# Changing a nanobody against a TIGR00725 family protein

The target is a TIGR00725 family protein, or possibly one domain of it.

Target sequence: MKPLIAVCGSDGDDEKLNEKILKLAEEVGAEIAKRGCILICGGRSGVMEAACKGAKREGGTTVGILPFSKSEANPYIDIAIESGLGHFRNYVIVSSADAVIGICGRWGTLNEISTAIILGKPTILIEGSGGVVDDIVHNKLLKGVEGNYHVAQNAKDAVDVAFRFIKDSRGFRD

Starting nanobody: DVQLVESGGGLVQPGGSLRLSCAASESGIGKYVMAWYRQGPGEQRELVAVIAPFDYTRYADSVKGRFTISRDNAKNMVYLLMSNLRPEDTAVYYCNRLLGGPWGQGTQVTVSS

Co-folded model of the target and the binder:
């Protein structure tokens, strides 16, 4: 069974997104695909779309867990799942993932990060990616529990950490 | 940085049981995702069990149904109860945070007839 790596981050309407953050997301997607992992995400725009674009560029498979309709899916989604759960589809993304990577983001990304920690999933946050991720990394939003996530410096570092953990956890089930 | 000290290993016959303990140098270990890992002779270290905040647990397929991770937050301890042990469970066992840093010395478990 191929590993699933979740990419969590801002939808396309987030004013804090910029080309640097979107390029970072694209690089993360490419690195996931290069390692033979499947990218899973919320399936919409912004960080999710950029990551899916990067994964597709490297011949990877992308899965989108949509809030309601497949029509919400970005053009780089191979497999679109209509959860019907609205924002609460985030649990499905995280519980399905073998590792979670956070980039930028707002309330939805914070929800996914916290859910990953509660479910004991490896959680990787990319420093300098803006949004709630930088609020956690730079502004101590999760003061006192920094040991529950890994701070990565770039796309390759983030995916290397995720993949190393996945290899160490081969055959691991809940 | 929290230092973790593993104990409770030993020599046991197949089918036997052991309880491993992990003592943390600082209080508050219950707020972290904690894990037991093991490394057999000539093998890479592998994840065995995870306990997250609010006691969600996860296990490797090779130990599911035989091993139980637990913790006592008041004592700042994490445990691994190992039952129905097999020779393949022979390894040095380590406790750490899930994506934690420095490894301790671990505790040796040897399952031999």

The site includes a largely nonpolar stretch from Ile117 to Pro122, a segment from Val145 to His150, and the C-terminal region around Phe165 and Phe172. Numbering is sequential along each chain, with no antibody scheme. Every residue named here above 113 is the target's, and the rest are the nanobody's.

All structures and binding outcomes are computational estimates, and none has been measured.

## Trial 1: L99I

Q: What does L99I do in CDR3?

A: Predicted binding is about the same, so the change is not kept. Leu99 rests against the target's Pro122 and His150, whereas isoleucine, branched nearer the backbone, meets Asn148, Tyr149, His150 and Phe165. Leu47 and Leu98 lose Phe165, which may offset the gain.

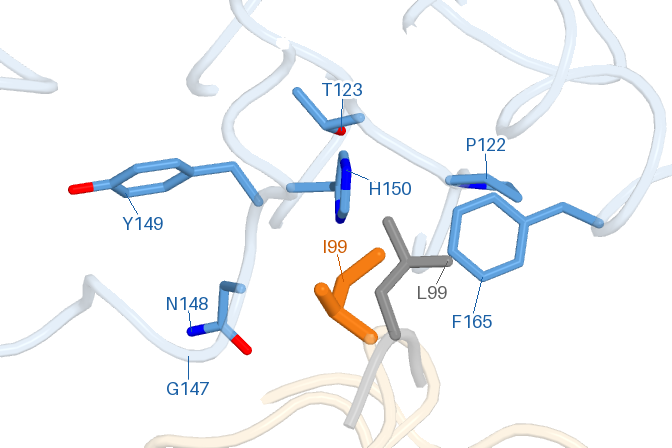
L99I, with the old side chain gray, the new one orange, and target residues including Pro122, His150 and Phe165 blue. Throughout, dashed lines are the polar contacts of just the one model drawn; some don't hold up in repeat predictions, and the text doesn't count them.

## Trial 2: A52S, P53N, R97K

Q: How do A52S, P53N and R97K fare together?

A: The variant is predicted to bind far more weakly and is dropped. Originally Ala52 grazes the target from Ile117 to Gly120, Pro53 lies against Ile117, and Arg97 brushes Gly147. No reliable pose emerges afterward. Polar side chains may suit the Ile117 patch poorly, but no change is isolated.

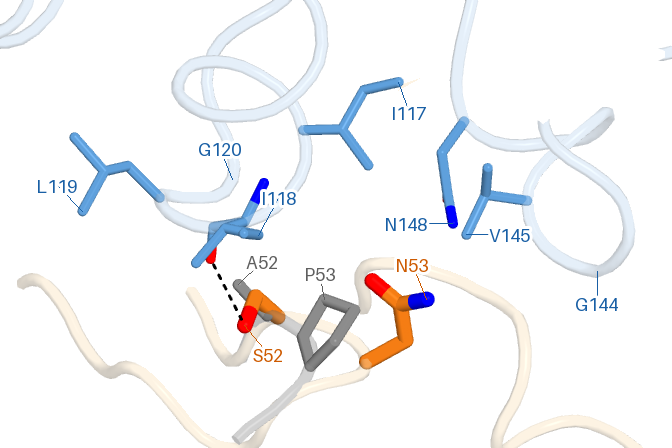
A52S and P53N beside target Ile117, Ile118 and Leu119.

## Trial 3: Y56E, L98F

Q: What follows from Y56E with L98F?

A: Predicted binding is much weaker, and neither stays. Tyr56 in CDR2 starts against target Leu119, and Leu98 in CDR3 against Pro122 and Phe165. The variant cannot be placed confidently. A charge beside Leu119 or a bulky ring beside Pro122 could be responsible.

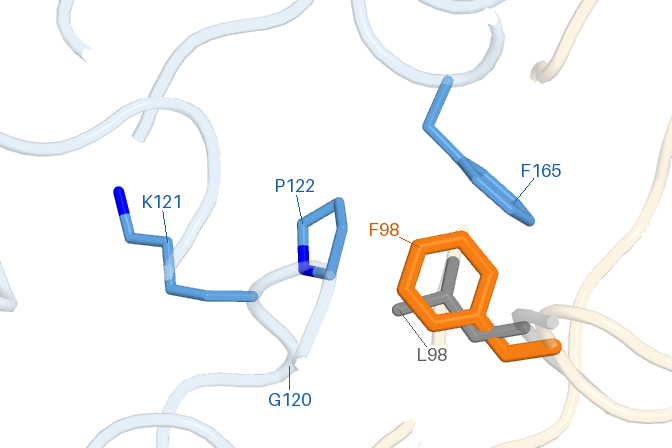
L98F with target Pro122 and Phe165.

## Trial 4: R58L, L99V

Q: What happens with R58L and L99V?

A: This is a far poorer predicted binder and is set aside. Arg58 in CDR2 hydrogen-bonds to the target's Gly120 backbone, touches Lys121 and Phe172, and forms a salt bridge with Asp174. The new pose is uncertain, but leucine can supply neither polar link, and valine has less reach toward Pro122 and His150.

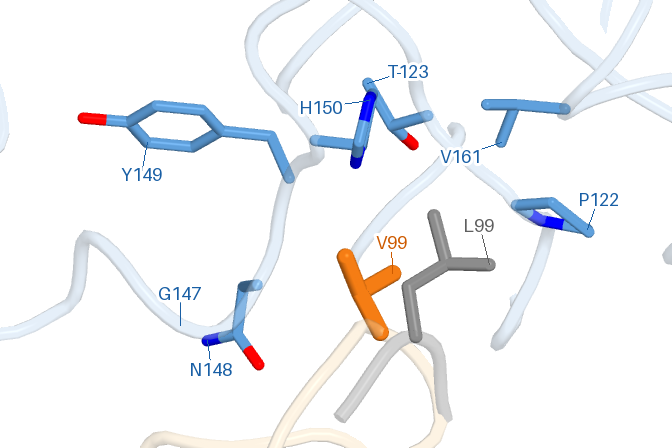
L99V laid onto the earlier pose, near target Pro122 and His150.

## Trial 5: R97T

Q: How does R97T affect the design?

A: Predicted binding hardly moves, and the starting design stands. Arginine and threonine both only skim target Gly147, while Leu98 gains contact with Gly120. The long, charged side chain at this CDR3 position seems to contribute little.

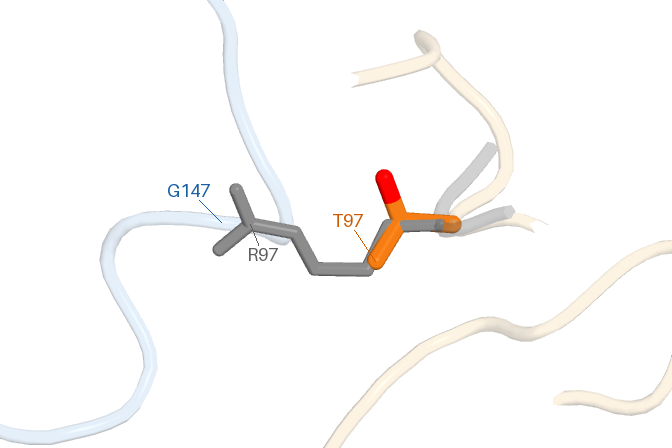
R97T beside target Gly147.

## Trial 6: K31R, Y56L, R58L

Q: What comes of K31R, Y56L and R58L?

A: By the model, the variant is much less likely to bind, so it is discarded. Lys31 in CDR1 originally hydrogen-bonds to the target's Gly144 backbone, Tyr56 covers Leu119, and Arg58 links to Gly120 and Asp174. No dependable pose shows their replacements. R58L recurs from trial 4, making it a suspect without proving it the cause.

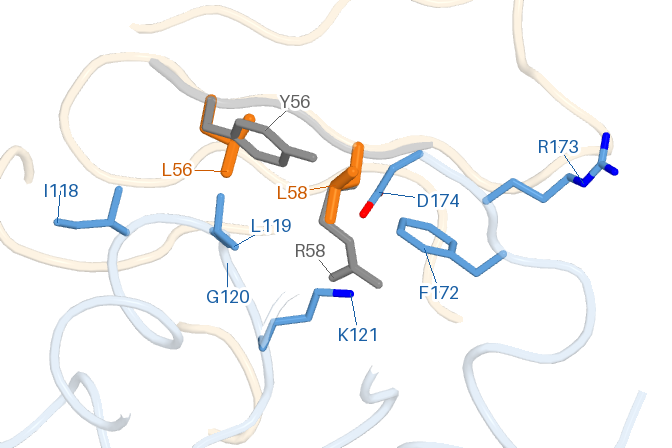
R58L and Y56L laid onto the earlier pose, near target Leu119, Gly120 and Asp174.

## Trial 7: Y32L

Q: What does Y32L do in CDR1?

A: It is predicted to bind more tightly and becomes the best design so far. Leucine sits against target Gly147 as tyrosine did, so the ring and hydroxyl appear dispensable. Leu99 gains Phe165, while Lys31 loses its packing and hydrogen bond with Gly144. The added nonpolar contact may outweigh that loss.

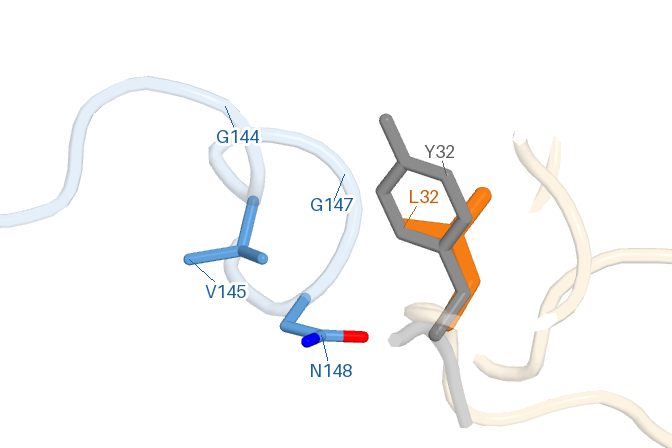
Y32L with target Val145, Gly147 and Asn148.

## Trial 8: A52W, R97G

Q: How does the design respond to A52W and R97G?

A: Predicted binding is far weaker, and both are dropped. Ala52 lies at the edge of contact with target Ile117 to Gly120, as Arg97 does with Gly147. The variant has no trustworthy pose. Tryptophan may be too large here, or glycine may loosen CDR3.

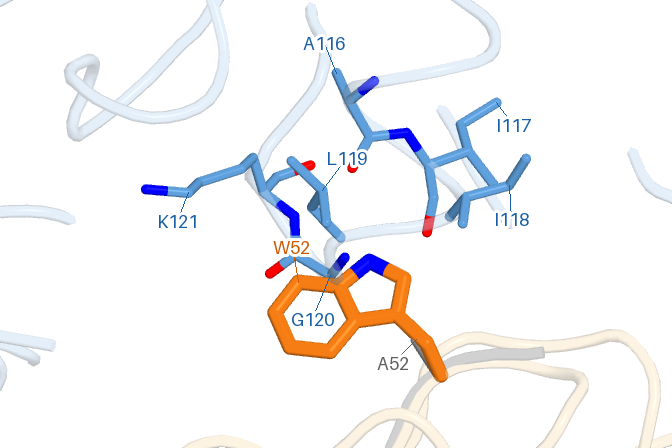
A52W laid onto the earlier pose, beside target Ile117 to Gly120.

## Trial 9: F54Y, Y59I

Q: What is the effect of F54Y and Y59I in CDR2?

A: The result is a better predicted binder, and both join Y32L in the best design so far. Neither ring at position 54 touches the target consistently, and position 59 only brushes Phe172 before and after. The contacts do not explain the gain.

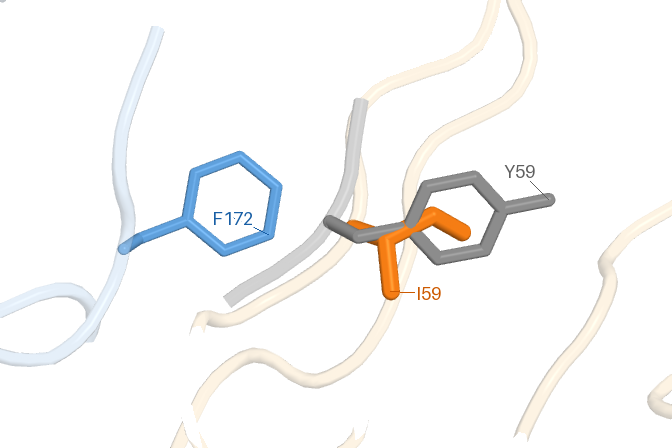
Y59I beside target Phe172.

## Trial 10: K31L, R97L, L99Y

Q: What do K31L, R97L and L99Y do together?

A: They make predicted binding much weaker and are not kept. Beforehand, Lys31 contacts target Val145 and Asn148, Arg97 meets Gly147, and Leu99 lies against Pro122 and Phe165. With no reliable new pose, crowding by tyrosine and the loss of positive charges are both possible causes.

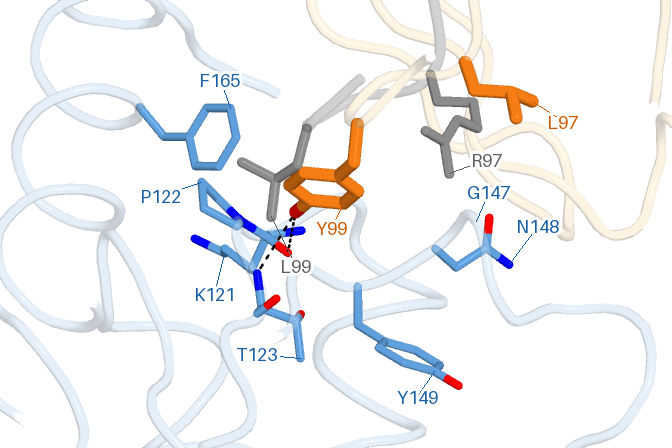
L99Y and R97L with target Pro122, Gly147 and Phe165.

## Trial 11: V50P, L99I

Q: How does V50P with L99I fare?

A: The pair is predicted to bind more weakly and is rejected. Pro50 presses on target Phe172, which valine only grazed, and Ile99 adds Asn148, Tyr149 and His150. However, Leu47 and Leu98 lose Phe165, and Asp61 loses Gly171. Those losses, or proline's constraint on the backbone, may outweigh the new packing.

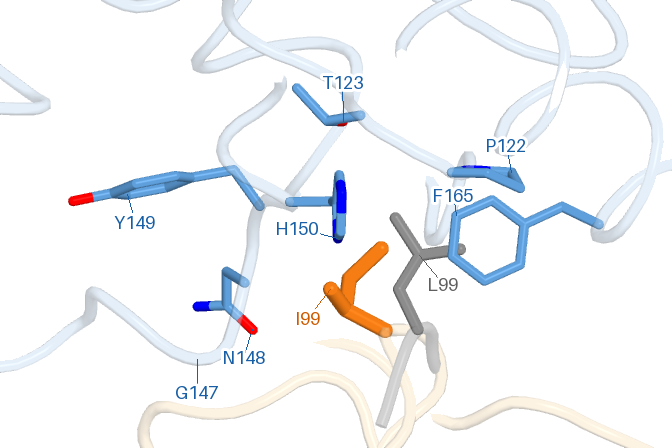
L99I among target Pro122, Tyr149, His150 and Phe165.

## Trial 12: A52G, L99I

Q: What about A52G with L99I?

A: This is a poorer predicted binder, so the trial 9 design stands. Without its methyl group, position 52 keeps only a faint touch on target Ile118. Ile99 leaves Pro122 for Gly147 through His150, while Leu47 and Leu98 again lose Phe165, possibly an unfavorable trade.

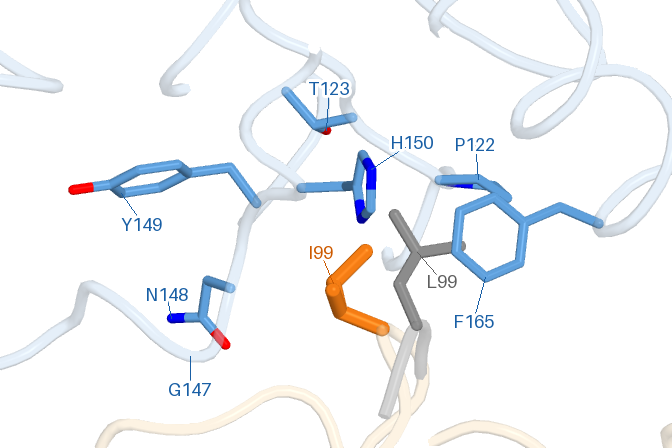
L99I with target Gly147 to His150 and Phe165.

## Trial 13: P53L, I59Y

Q: What results from P53L and the reversal I59Y?

A: Predicted binding stays about level, and neither is adopted. Leu53 extends proline's contact with target Ile117 to Ile118, position 59 still skims Phe172, and Asp61 loses Gly171. The changes could each be neutral or could cancel out.

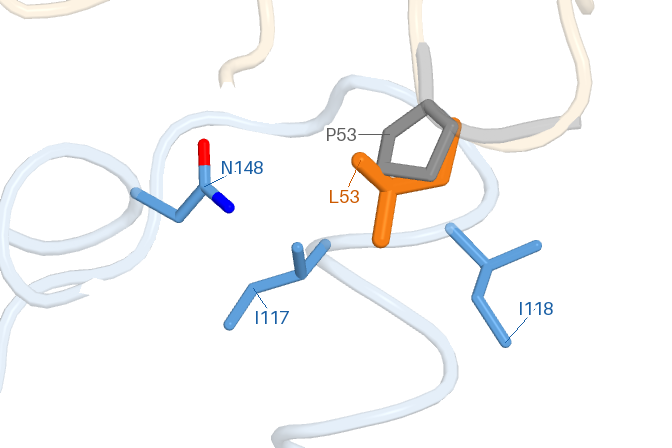
P53L beside target Ile117 and Ile118.

## Trial 14: L99I

Q: What does L99I alone do to the best design so far?

A: Predicted binding is weaker, so leucine stays. Position 99 exchanges target Pro122 and Phe165 for Ile124, Tyr149, His150 and Val161. The same change is neutral in trial 1, where isoleucine reaches Phe165, suggesting that its fit depends on the rest of the nanobody.

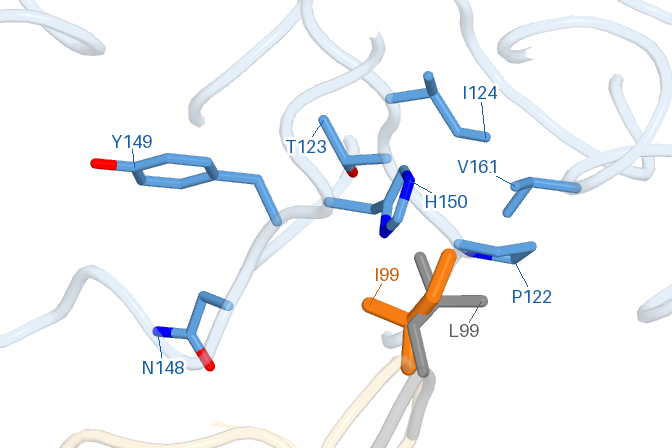
L99I with target Ile124, Tyr149, His150 and Val161.

## Trial 15: K31S, Y56F, L99Y

Q: How do K31S, Y56F and L99Y turn out?

A: The model finds binding far less likely, and none is kept. They alter side chains facing target Val145, Leu119 and Pro122, respectively, and the new contacts cannot be established. Sharing L99Y with trial 10 hints that tyrosine fits poorly, though it is not tested alone.

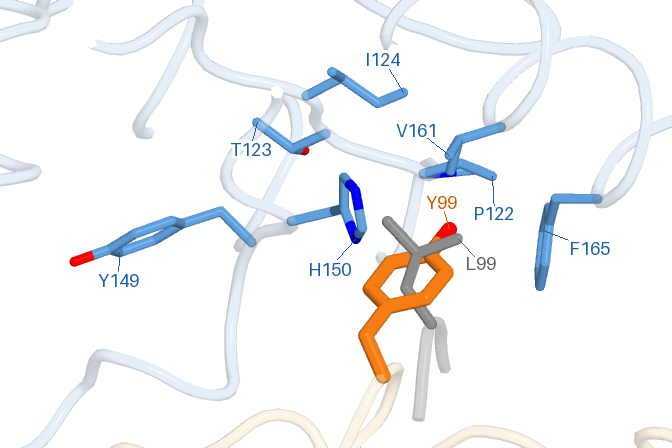
L99Y near target Pro122, His150 and Phe165.

## Trial 16: Y56S, L98F

Q: What happens with Y56S and L98F?

A: The variant is a much poorer predicted binder and is dropped. Its pose is unresolved, but serine removes the ring that covers target Leu119, and phenylalanine adds bulk where Leu98 meets Lys121, Pro122 and Phe165. As in trial 3, either position could be responsible.

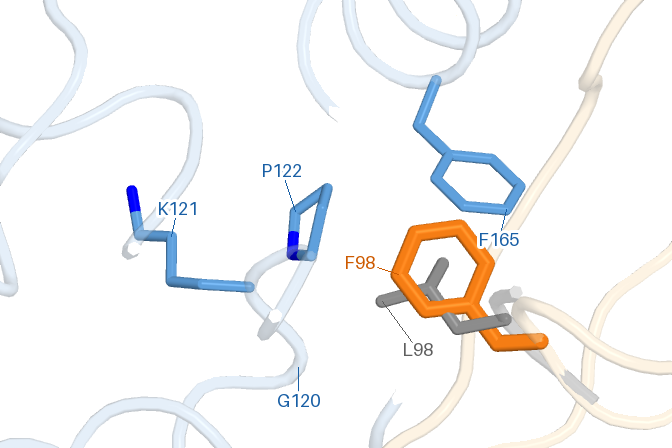
L98F beside target Lys121, Pro122 and Phe165.

## Trial 17: R58K, L98A

Q: What do R58K and L98A bring?

A: Predicted binding is far weaker, and neither is carried forward. Lys58 preserves arginine's hydrogen bond to target Gly120 and its contact with Phe172. Ala98, however, loses Lys121, Pro122 and Phe165, while Val33 loses Ile117 and Leu47 loses Phe165. This points toward the shortened position 98, without clearing R58K.

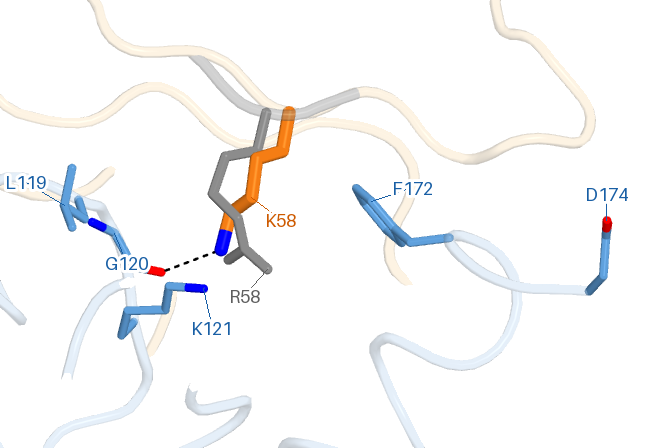
R58K with target Gly120, Lys121 and Phe172.

## Trial 18: A52G, P53L, L99I

Q: How do A52G, P53L and L99I fare together?

A: The combination is predicted to bind more tightly and becomes the best design so far. Gly52 touches the target only lightly, but Leu53 keeps Ile117 and adds both packing and a backbone-to-backbone hydrogen bond with Ile118. Tyr56 also gains Ile118, and Val50 gains Gly120. Ile99 retains Phe165 and trades Pro122 for Asn148 through His150.

Only P53L separates this variant from the poorer one in trial 12, so it helps in this setting. Leucine has the backbone NH that proline lacks, and a flexible neighboring glycine may permit the bond, which is absent in trial 13.

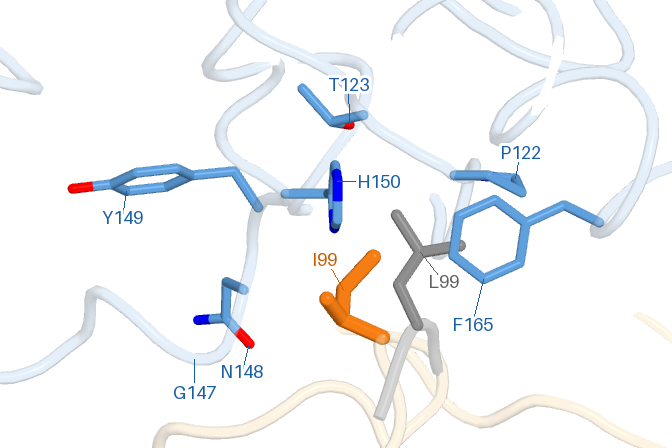
L99I with target Asn148, Tyr149, His150 and Phe165.

## The resulting design

The overall best carries Y32L, A52G, P53L, F54Y, Y59I and L99I. It is a far better predicted binder than the start, with a confidently modelled interface.

Final sequence: DVQLVESGGGLVQPGGSLRLSCAASESGIGKLVMAWYRQGPGEQRELVAVIGLYDYTRIADSVKGRFTISRDNAKNMVYLLMSNLRPEDTAVYYCNRLIGGPWGQGTQVTVSS

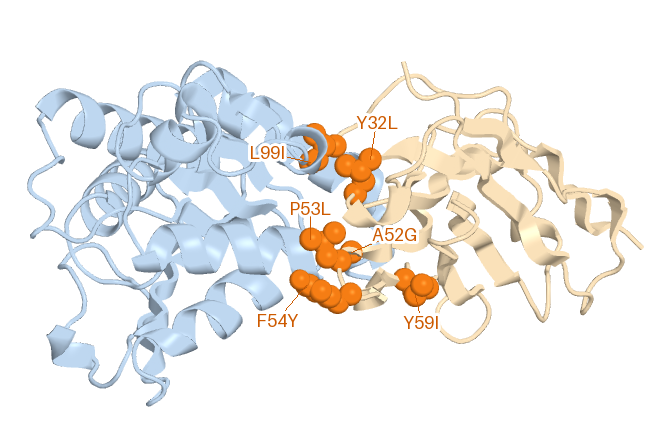
The final complex, with the target pale blue, the nanobody pale orange, and changed side chains as orange spheres.

## What this target wants

The predictions favor nonpolar packing supported by backbone hydrogen bonds. The nanobody's Lys31 and Val33 bond through their backbones to target Asn148, while framework Leu47 and Asp61 bond to Asp168 and Gly171.

In CDR1, they favor leucine at 32 against Gly147. In CDR2, they favor Gly52 paired with Leu53 against Ile117 and Ile118, tyrosines at 54 and 56 over the same patch, and arginine at 58 to donate a hydrogen bond to Gly120. In CDR3, medium aliphatic side chains fare best: leucine at 98 against Pro122, and leucine at 99 or, alongside Gly52 and Leu53, isoleucine.

The predictions argue against serine or tryptophan at 52, proline at 50, replacing Tyr56, leucine at 58, alanine or phenylalanine at 98, and tyrosine at 99. Each warning comes from combined changes, so none is established alone.